# Design review: an antibody Fv against TomB

A tyrosine on a loop marks one edge of this site on TomB, the Hha toxicity modulator of Escherichia coli O157:H7. Beside it lies a helical face that mixes hydrophobic and acidic side chains.

Target sequence: MDEYSPKRHDIAQLKFLCETLYHDCLANLEESNHGWVNDPTSAINLQLNELIEHIATFALNYKIKYNEDNKLIEQIDEYLDDTFMLFSSYGINMQDLQKWRKSGNRLFRCFVNATKENPASLSC

Starting Fv: VH: QVQLQQSGPRLVRPSQTLSLTCAISGDSVSRVLNIWSWIRQSPSRGLEWLGRTALRSSWKNDYAVSVKSRITVNPDTSRNQFTLQLNSVTPEDTALYYCARSKFQVNSFYFEYWGQGTLVTVSS VL: QSALTQPASVSGSPGQSITISCTGTSSDFDDEDKVSWYQQHPDKAPKVLLYDNSYRASGVSSRFSGSKSGNTASLTISGLQAEDQADYHCSSLLNPTTLVFGGGTKLTVL

Predicted complex (target, then binder):
Amino acid sequence: MDEYSPKRHDIAQLKFLCETLYHDCLANLEESNHGWVNDPTSAINLQLNELIEHIATFALNYKIKYNEDNKLIEQIDEYLDDTFMLFSSYGINMQDLQKWRKSGNRLFRCFVNATKENPASLSC
Amino acid sequence: QVQLQQSGPRLVRPSQTLSLTCAISGDSVSRVLNIWSWIRQSPSRGLEWLGRTALRSSWKNDYAVSVKSRITVNPDTSRNQFTLQLNSVTPEDTALYYCARSKFQVNSFYFEYWGQGTLVTVSS
Amino acid sequence: QSALTQPASVSGSPGQSITISCTGTSSDFDDEDKVSWYQQHPDKAPKVLLYDNSYRASGVSSRFSGSKSGNTASLTISGLQAEDQADYHCSSLLNPTTLVFGGGTKLTVL
Repeated sequence: MDEYSPKRHDIAQLKFLCETLYHDCLANLEESNHGWVNDPTSAINLQLNELIEHIATFALNYKIKYNEDNKLIEQIDEYLDDTFMLFSSYGINMQDLQKWRKSGNRLFRCFVNATKENPASLSC
Repeated sequence: QVQLQQSGPRLVRPSQTLSLTCAISGDSVSRVLNIWSWIRQSPSRGLEWLGRTALRSSWKNDYAVSVKSRITVNPDTSRNQFTLQLNSVTPEDTALYYCARSKFQVNSFYFEYWGQGTLVTVSS
Repeated sequence: QSALTQPASVSGSPGQSITISCTGTSSDFDDEDKVSWYQQHPDKAPKVLLYDNSYRASGVSSRFSGSKSGNTASLTISGLQAEDQADYHCSSLLNPTTLVFGGGTKLTVL
């Protein structure tokens, strides 16, 4: 039988979604020197909206499902807040961008630790 | 169809706390990325946004600088409503108060649904 | 006062077109900023007409249109009708914690 853990699967899914958001946001910013697409129906904006909602919903359900103090969720919250701040502007704010990159990097280090097989060494 | 029904006292004495409630039907206060705001209107200031609460992976609050030291906006998930508390009121807080709902969208923002309004008078 | 300036009043006759302006300063409100527009009848809550400068909210007549050039947004009402008599407000989210409204414009239909 495989050693599959539902909790590890859920952590891996959160990691995948958050990394996808990070790379999609960077690709959007790098491709557009003018910042954001002004059309609210653009495929890029719709994909970002759906991904942000999916991550937030999954994170909320994860917290309920495992019912424990979860530093991983705190890092996801910080990353989502910074993502919200960055995308709520109509242009690129460089201080918001720097903050967003920092919280993204902290989150990805947290995911590396959370996916290790030795839970006693987990640290965020 | 989302509807917002306001309630609360209409007369408040100076230095006391103004408390208002906005009951929600047709949607959930705890739906991810719904944004629940309070806005007030007076002849001297026009429409003025006061603050908001929103659920992402956890509850997040943002307040206008002008009232940040005195305001609290809280969800009440058991009653499907959200509240405004404004401390240490003065006659300058006399206004018509509205609750409103927005939805987080990348690079797009507007108040889609509004409550009926509550005129609050602050006088001795 | 308001970071967005609107005329205090405008008037028109049925069937005419009218335009309401919403102007900000270039430091607070530029080409990249977007405007929403709200209609408010007497003793009623505001109701969204337009968002993102020119997009109509659900159920809003195509007689309402919007545009923005530089630091000035415009709401145009064509084929003016008596029920269009109301207050009109513009609004913009300058950053996540700085949401501003214009001073409002009273439209009178003669």

All structures and binding outcomes here are computed, and none is measured. Numbering is sequential along each chain. Binder residues are marked heavy or light, and unmarked residues belong to TomB.

At the start, the light chain covers P40 and Y90, CDR-H3 reaches I52, F84 and F87, and CDR-H2 faces D77 and D81.

## 1. Heavy K60R/V106I and light K34R/Y55N

Heavy K60 touches D77 and pairs with D81, while heavy V106 rests on L48, N49 and F87. Light K34 contacts N38 and Y90, and light Y55 covers P40 and hydrogen-bonds to D39. Once these edits are introduced, the predicted interaction weakens, so the starting Fv remains the running best.

Both arginines add polar contacts, but light N55 loses D39 and hardly reaches P40. That loss may matter, though no edit is isolated.

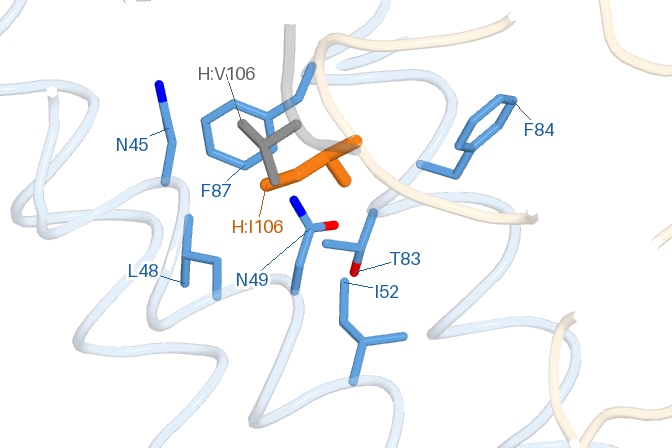
Heavy V106I near L48, N49 and F87, with the old side chain gray, the new one orange and target residues blue. Throughout, dashed lines are the polar contacts of just the one model drawn; the text goes by what most predictions agree on, which may be fewer bonds.

## 2. Heavy S57E and light E32L

Heavy S57 touches A59 and hydrogen-bonds to D77, and light E32 grazes H34, Y90 and G91. Edited this way, the Fv is predicted to bind about as strongly, and neither edit is kept.

Heavy E57 gains a backbone hydrogen bond to K63 but brings negative charge near D81, which loses its salt bridge to heavy R56. These effects may cancel. Light L32 makes no lasting contact.

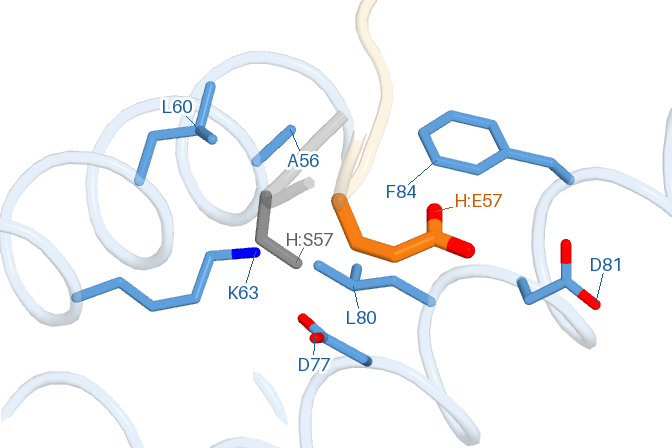
Heavy S57E near K63, D77 and D81.

## 3. Light L93K

Light L93 only brushes S88 and Y90. When it comes to this edit, predicted binding gets better, and the design becomes the running best.

Light K93 lies against Y90 and hydrogen-bonds to the S88 backbone. Lysine probably suits this loop by offering both a hydrocarbon stem for the ring and a donor for a carbonyl.

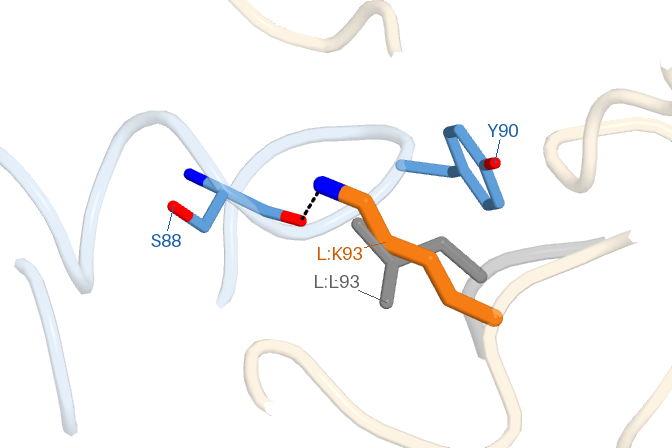
Light L93K beside S88 and Y90.

## 4. Light D33Q

Light D33 rests against Y90. Set against the running best, the variant is about equal in predicted binding and is not kept.

Glutamine preserves the Y90 contact, which suggests that the negative charge is dispensable here.

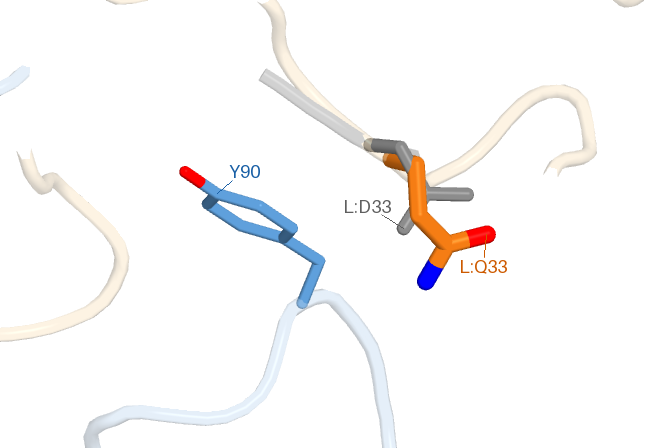
Light D33Q beside Y90.

## 5. Light K34R

Light K34 contacts N38 and Y90 and hydrogen-bonds to the N38 backbone. Once arginine is introduced, the modelled interaction weakens, so lysine stays.

Light R34 retains those contacts and adds hydrogen bonds to N38 and Y90, so the contacts do not explain the loss.

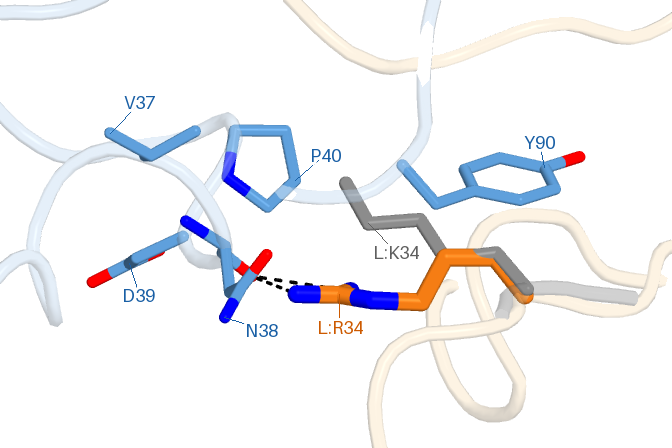
Light K34R near N38, P40 and Y90.

## 6. Heavy F104L/N107F and light Y55I/K93V

Heavy F104 sits against I52, F84 and F87, and heavy N107 hydrogen-bonds to the backbone of F87, S89 and G91. Light Y55 bonds to D39, and light K93 to the S88 backbone. With these edits, the Fv is predicted to bind far less strongly, and all are dropped.

Those hydrogen bonds vanish, and heavy L104 keeps only F84. New contacts from heavy F107 to N38 and N45 apparently cannot compensate, though the blame cannot be divided among the edits.

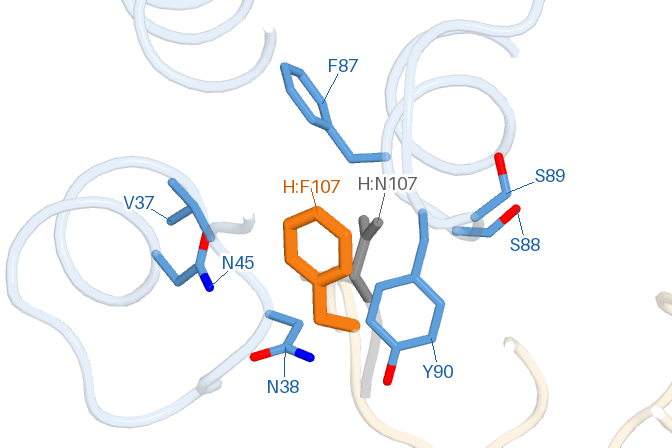
Heavy N107F among V37, N38, N45 and F87.

## 7. Heavy K103R and light E32N

Heavy K103 has no stable partner on the target, and light E32 skims N38, Y90 and G91. For this pair, predicted binding gets better, and both edits carry forward.

Heavy R103 forms a salt bridge with E53, and light N32 settles against G91. Arginine's longer reach is a plausible cause, but either edit could contribute.

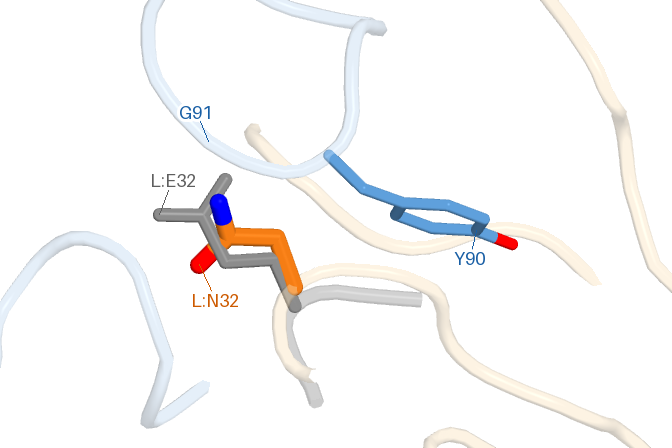
Light E32N beside Y90 and G91.

## 8. Heavy S108F

Heavy S108 has only glancing contact with P40 and Y90. Compared with the running best, the variant's predicted binding is inferior, so serine stays.

Heavy F108 leans on P40, while heavy V106 loses L48 and light D33 loses Y90. The ring may crowd its neighbours, outweighing the contacts that CDR-H2 gains with D77.

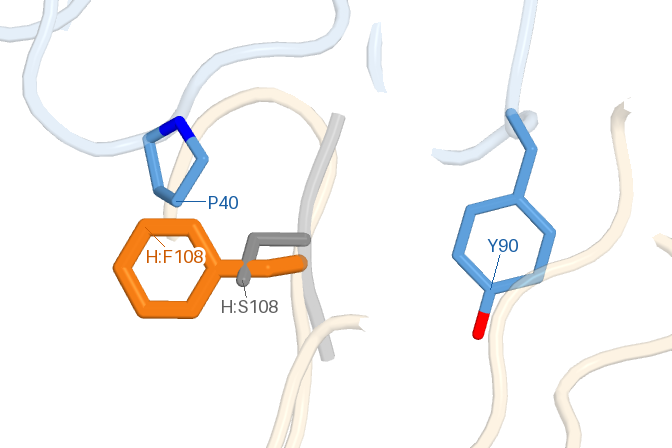
Heavy S108F near P40 and Y90.

## 9. Heavy V106I and light D30G/A57P/P96G

Heavy V106 touches W36, L48, N49 and F87, and light P96 touches M85 and S89. Light D30 and light A57 make no lasting contact. Once these edits are introduced, the predicted interaction strengthens slightly, giving a new running best.

Heavy I106 trades W36 for V37 and I52, light G96 only grazes the target, and the other edited residues stay clear. Isoleucine may fill the hydrophobic patch better, but it also appears in design 1 and is not isolated in either.

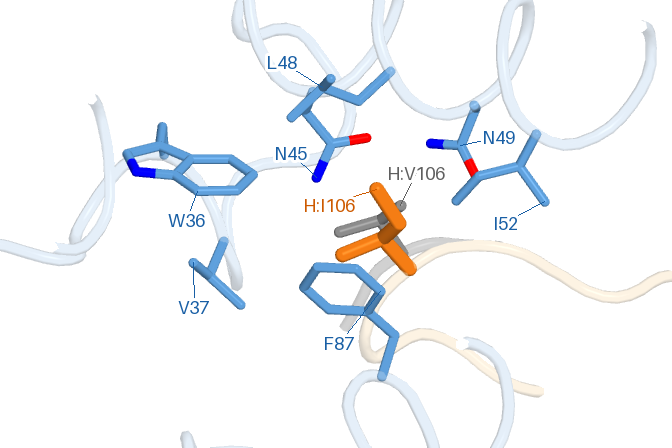
Heavy V106I among V37, L48, I52 and F87.

## 10. Heavy L33Y and light Y51V

Heavy L33 lies against E53 and F84, and the framework residue light Y51 just reaches P40. If edited this way, the Fv is expected to bind less strongly, and the running best stands.

Heavy Y33 gains I52 and A56 but leaves F84, while light V51 and light D52 both fall short of P40. Thinner coverage of either F84 or P40 could be responsible.

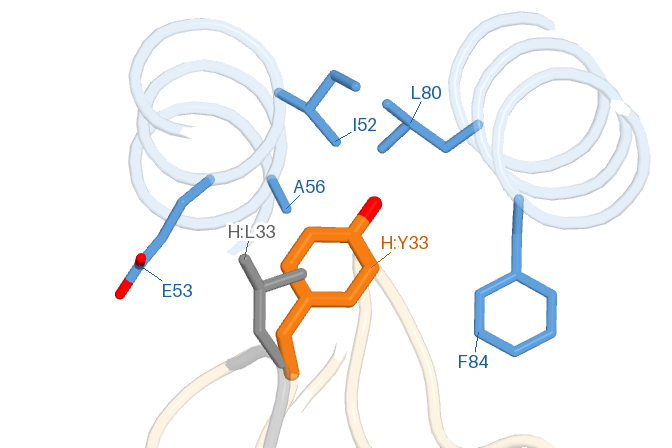
Heavy L33Y near I52, E53, A56 and F84.

## 11. Heavy R56P/F104W and light K34R/K93E

Heavy R56 pairs with D81, and heavy F104 contacts I52, F84 and F87. Light K34 and light K93 both touch Y90 and bond to the N38 and S88 backbones, respectively. When it comes to this set, predicted binding gets much worse, and nothing is kept.

The Fv shifts on the target. Heavy P56 loses the salt bridge, heavy W104 leaves I52 and F87, light R34 leaves Y90, and light E93 disengages. The damage probably has several sources.

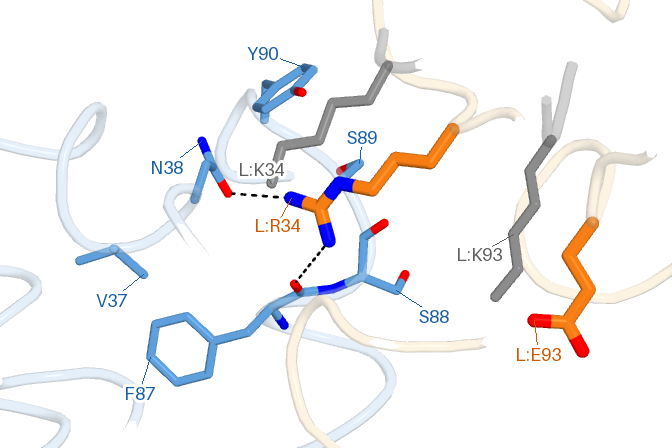
Light K34R/K93E near N38, S88, S89 and Y90.

## 12. Light N32S

Light N32 now only brushes N38 and Y90. Set against the running best, the variant is nearly indistinguishable in predicted binding, and asparagine stays.

Light S32 merely grazes Y90, consistent with a peripheral position that accepts either small polar residue.

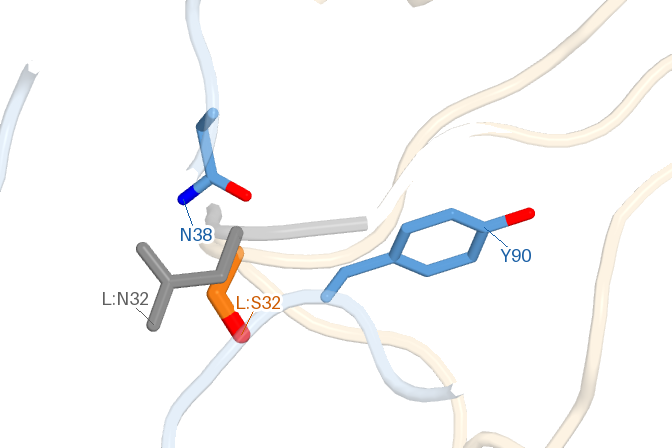
Light N32S near N38 and Y90.

## 13. Heavy R103K/I106V and light N32S/D33S

Heavy R103 pairs with E53, and heavy I106 contacts V37, L48, N49, I52 and F87. Light N32 skims Y90, and light D33 rests on it. Once these edits are introduced, the computed interaction weakens, and they are discarded.

Heavy K103 and heavy R31 both lose E53, and heavy V106 misses V37 and I52. Light S32 meets Y90 as light S33 withdraws. Since light N32S alone changes little, the other edits are likelier causes.

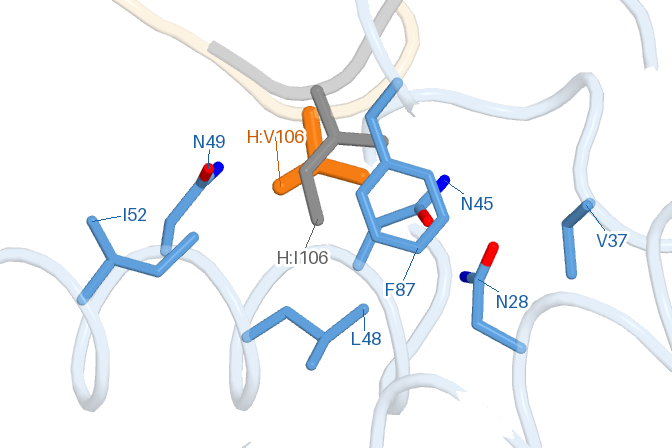
Heavy I106V among V37, L48, I52 and F87.

## 14. Heavy R56Y and light K34H

Heavy R56 pairs with D81 and touches F84, while light K34 bonds to the N38 backbone and touches Y90. With these edits, the Fv is predicted to bind less strongly, and neither is kept.

The binding pose moves. Heavy Y56 hydrogen-bonds to D81, light H34 leaves N38, and heavy F104 loses I52 and F87. The long basic side chains may help hold the Fv in position, though their roles are not separated.

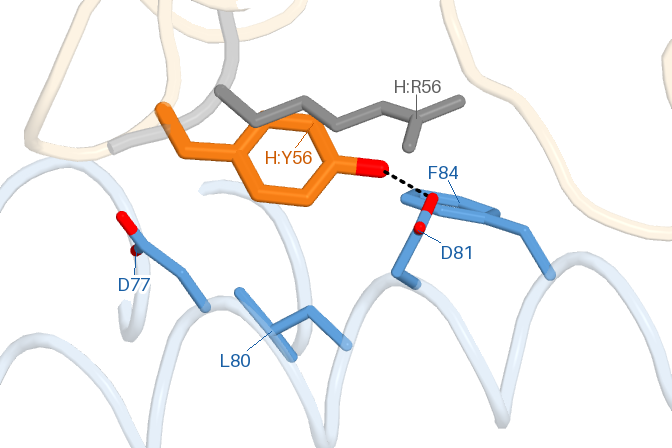
Heavy R56Y near D77, L80, D81 and F84.

## 15. Heavy R103K/I106V and light N32E/K93L

Heavy R103 pairs with E53, and heavy I106 occupies the patch around L48 and F87. Light N32 skims Y90, and light K93 bonds to S88 and Y90. For this return to the starting residues, predicted binding gets worse, and the running best stands.

The E53 salt bridges disappear, heavy V106 loses V37 and I52, light E32 touches G91, and light L93 meets Y90 without hydrogen bonds. This supports the value of the earlier edits as a group.

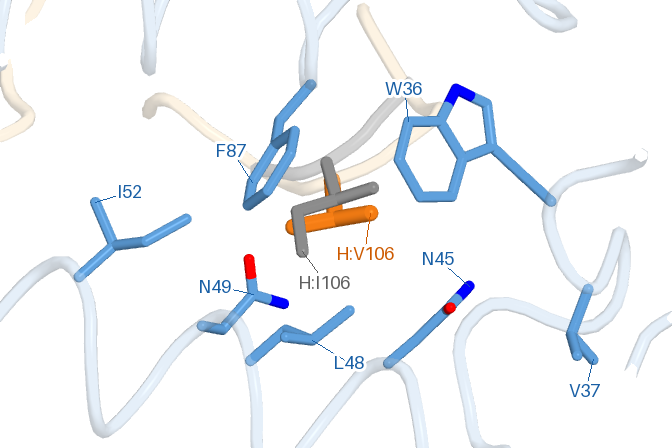
Heavy I106V near W36, V37, I52 and F87.

## 16. Heavy V32Y/S57H/S58E/N107M

Heavy V32 contacts A56, T57 and L60. Heavy S57 bonds to K63 and D77, which heavy S58 only grazes. Heavy N107 bonds to N38 and the backbone of F87, S89 and G91. Set against the running best, this variant is inferior in predicted binding and is dropped.

Of those hydrogen bonds, only the one between the heavy M107 and F87 backbones survives. Heavy Y32 trades T57 and L60 for F84, and heavy E58 finds no partner. The lost polar contacts are a likely cause, but no single edit can be blamed.

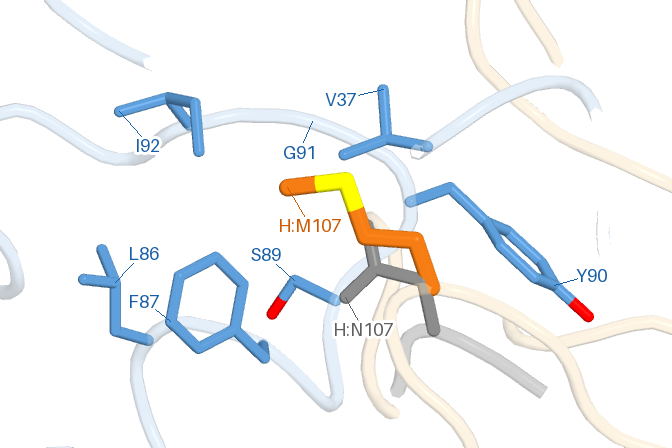
Heavy N107M among V37, F87, G91 and I92.

## The final design and what TomB asks of a binder

Design 9 is the overall best, carrying heavy K103R/V106I and light D30G/E32N/A57P/L93K/P96G. Its predicted binding is far better than that of the starting Fv, and its interface is modelled with confidence.

Final Fv: VH: QVQLQQSGPRLVRPSQTLSLTCAISGDSVSRVLNIWSWIRQSPSRGLEWLGRTALRSSWKNDYAVSVKSRITVNPDTSRNQFTLQLNSVTPEDTALYYCARSRFQINSFYFEYWGQGTLVTVSS VL: QSALTQPASVSGSPGQSITISCTGTSSDFGDNDKVSWYQQHPDKAPKVLLYDNSYRPSGVSSRFSGSKSGNTASLTISGLQAEDQADYHCSSKLNGTTLVFGGGTKLTVL

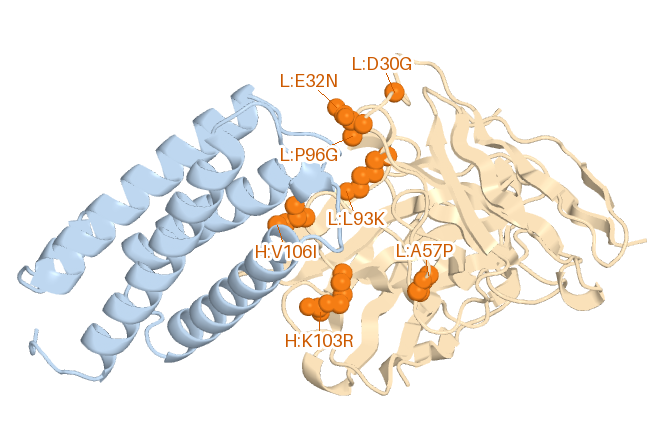
The final complex, with TomB pale blue, the Fv pale orange and side chains that differ from the start as orange spheres.

On the hydrophobic patch around I52, F84 and F87, the predictions favor phenylalanine at heavy 104 and, tentatively, isoleucine at heavy 106. Along the acidic rim they favor basic residues, with heavy R31 and heavy R103 facing E53, and heavy R56 and heavy K60 facing D81. On the loops they favor hydrogen bonding, from heavy N107 to the backbone around S89 and from light Y55 to D39. These preferences rest on modelled contacts and combined edits.

The clearest evidence comes from single edits, whose predictions favor lysine over leucine at light 93, lysine over arginine at light 34, and serine over phenylalanine at heavy 108. Light 32 tolerates serine, and light 33 tolerates glutamine.

The predictions argue against bulk at heavy 108, hydrophobic replacements for residues that hydrogen-bond to the loops, and removing the basic partners of E53 and D81.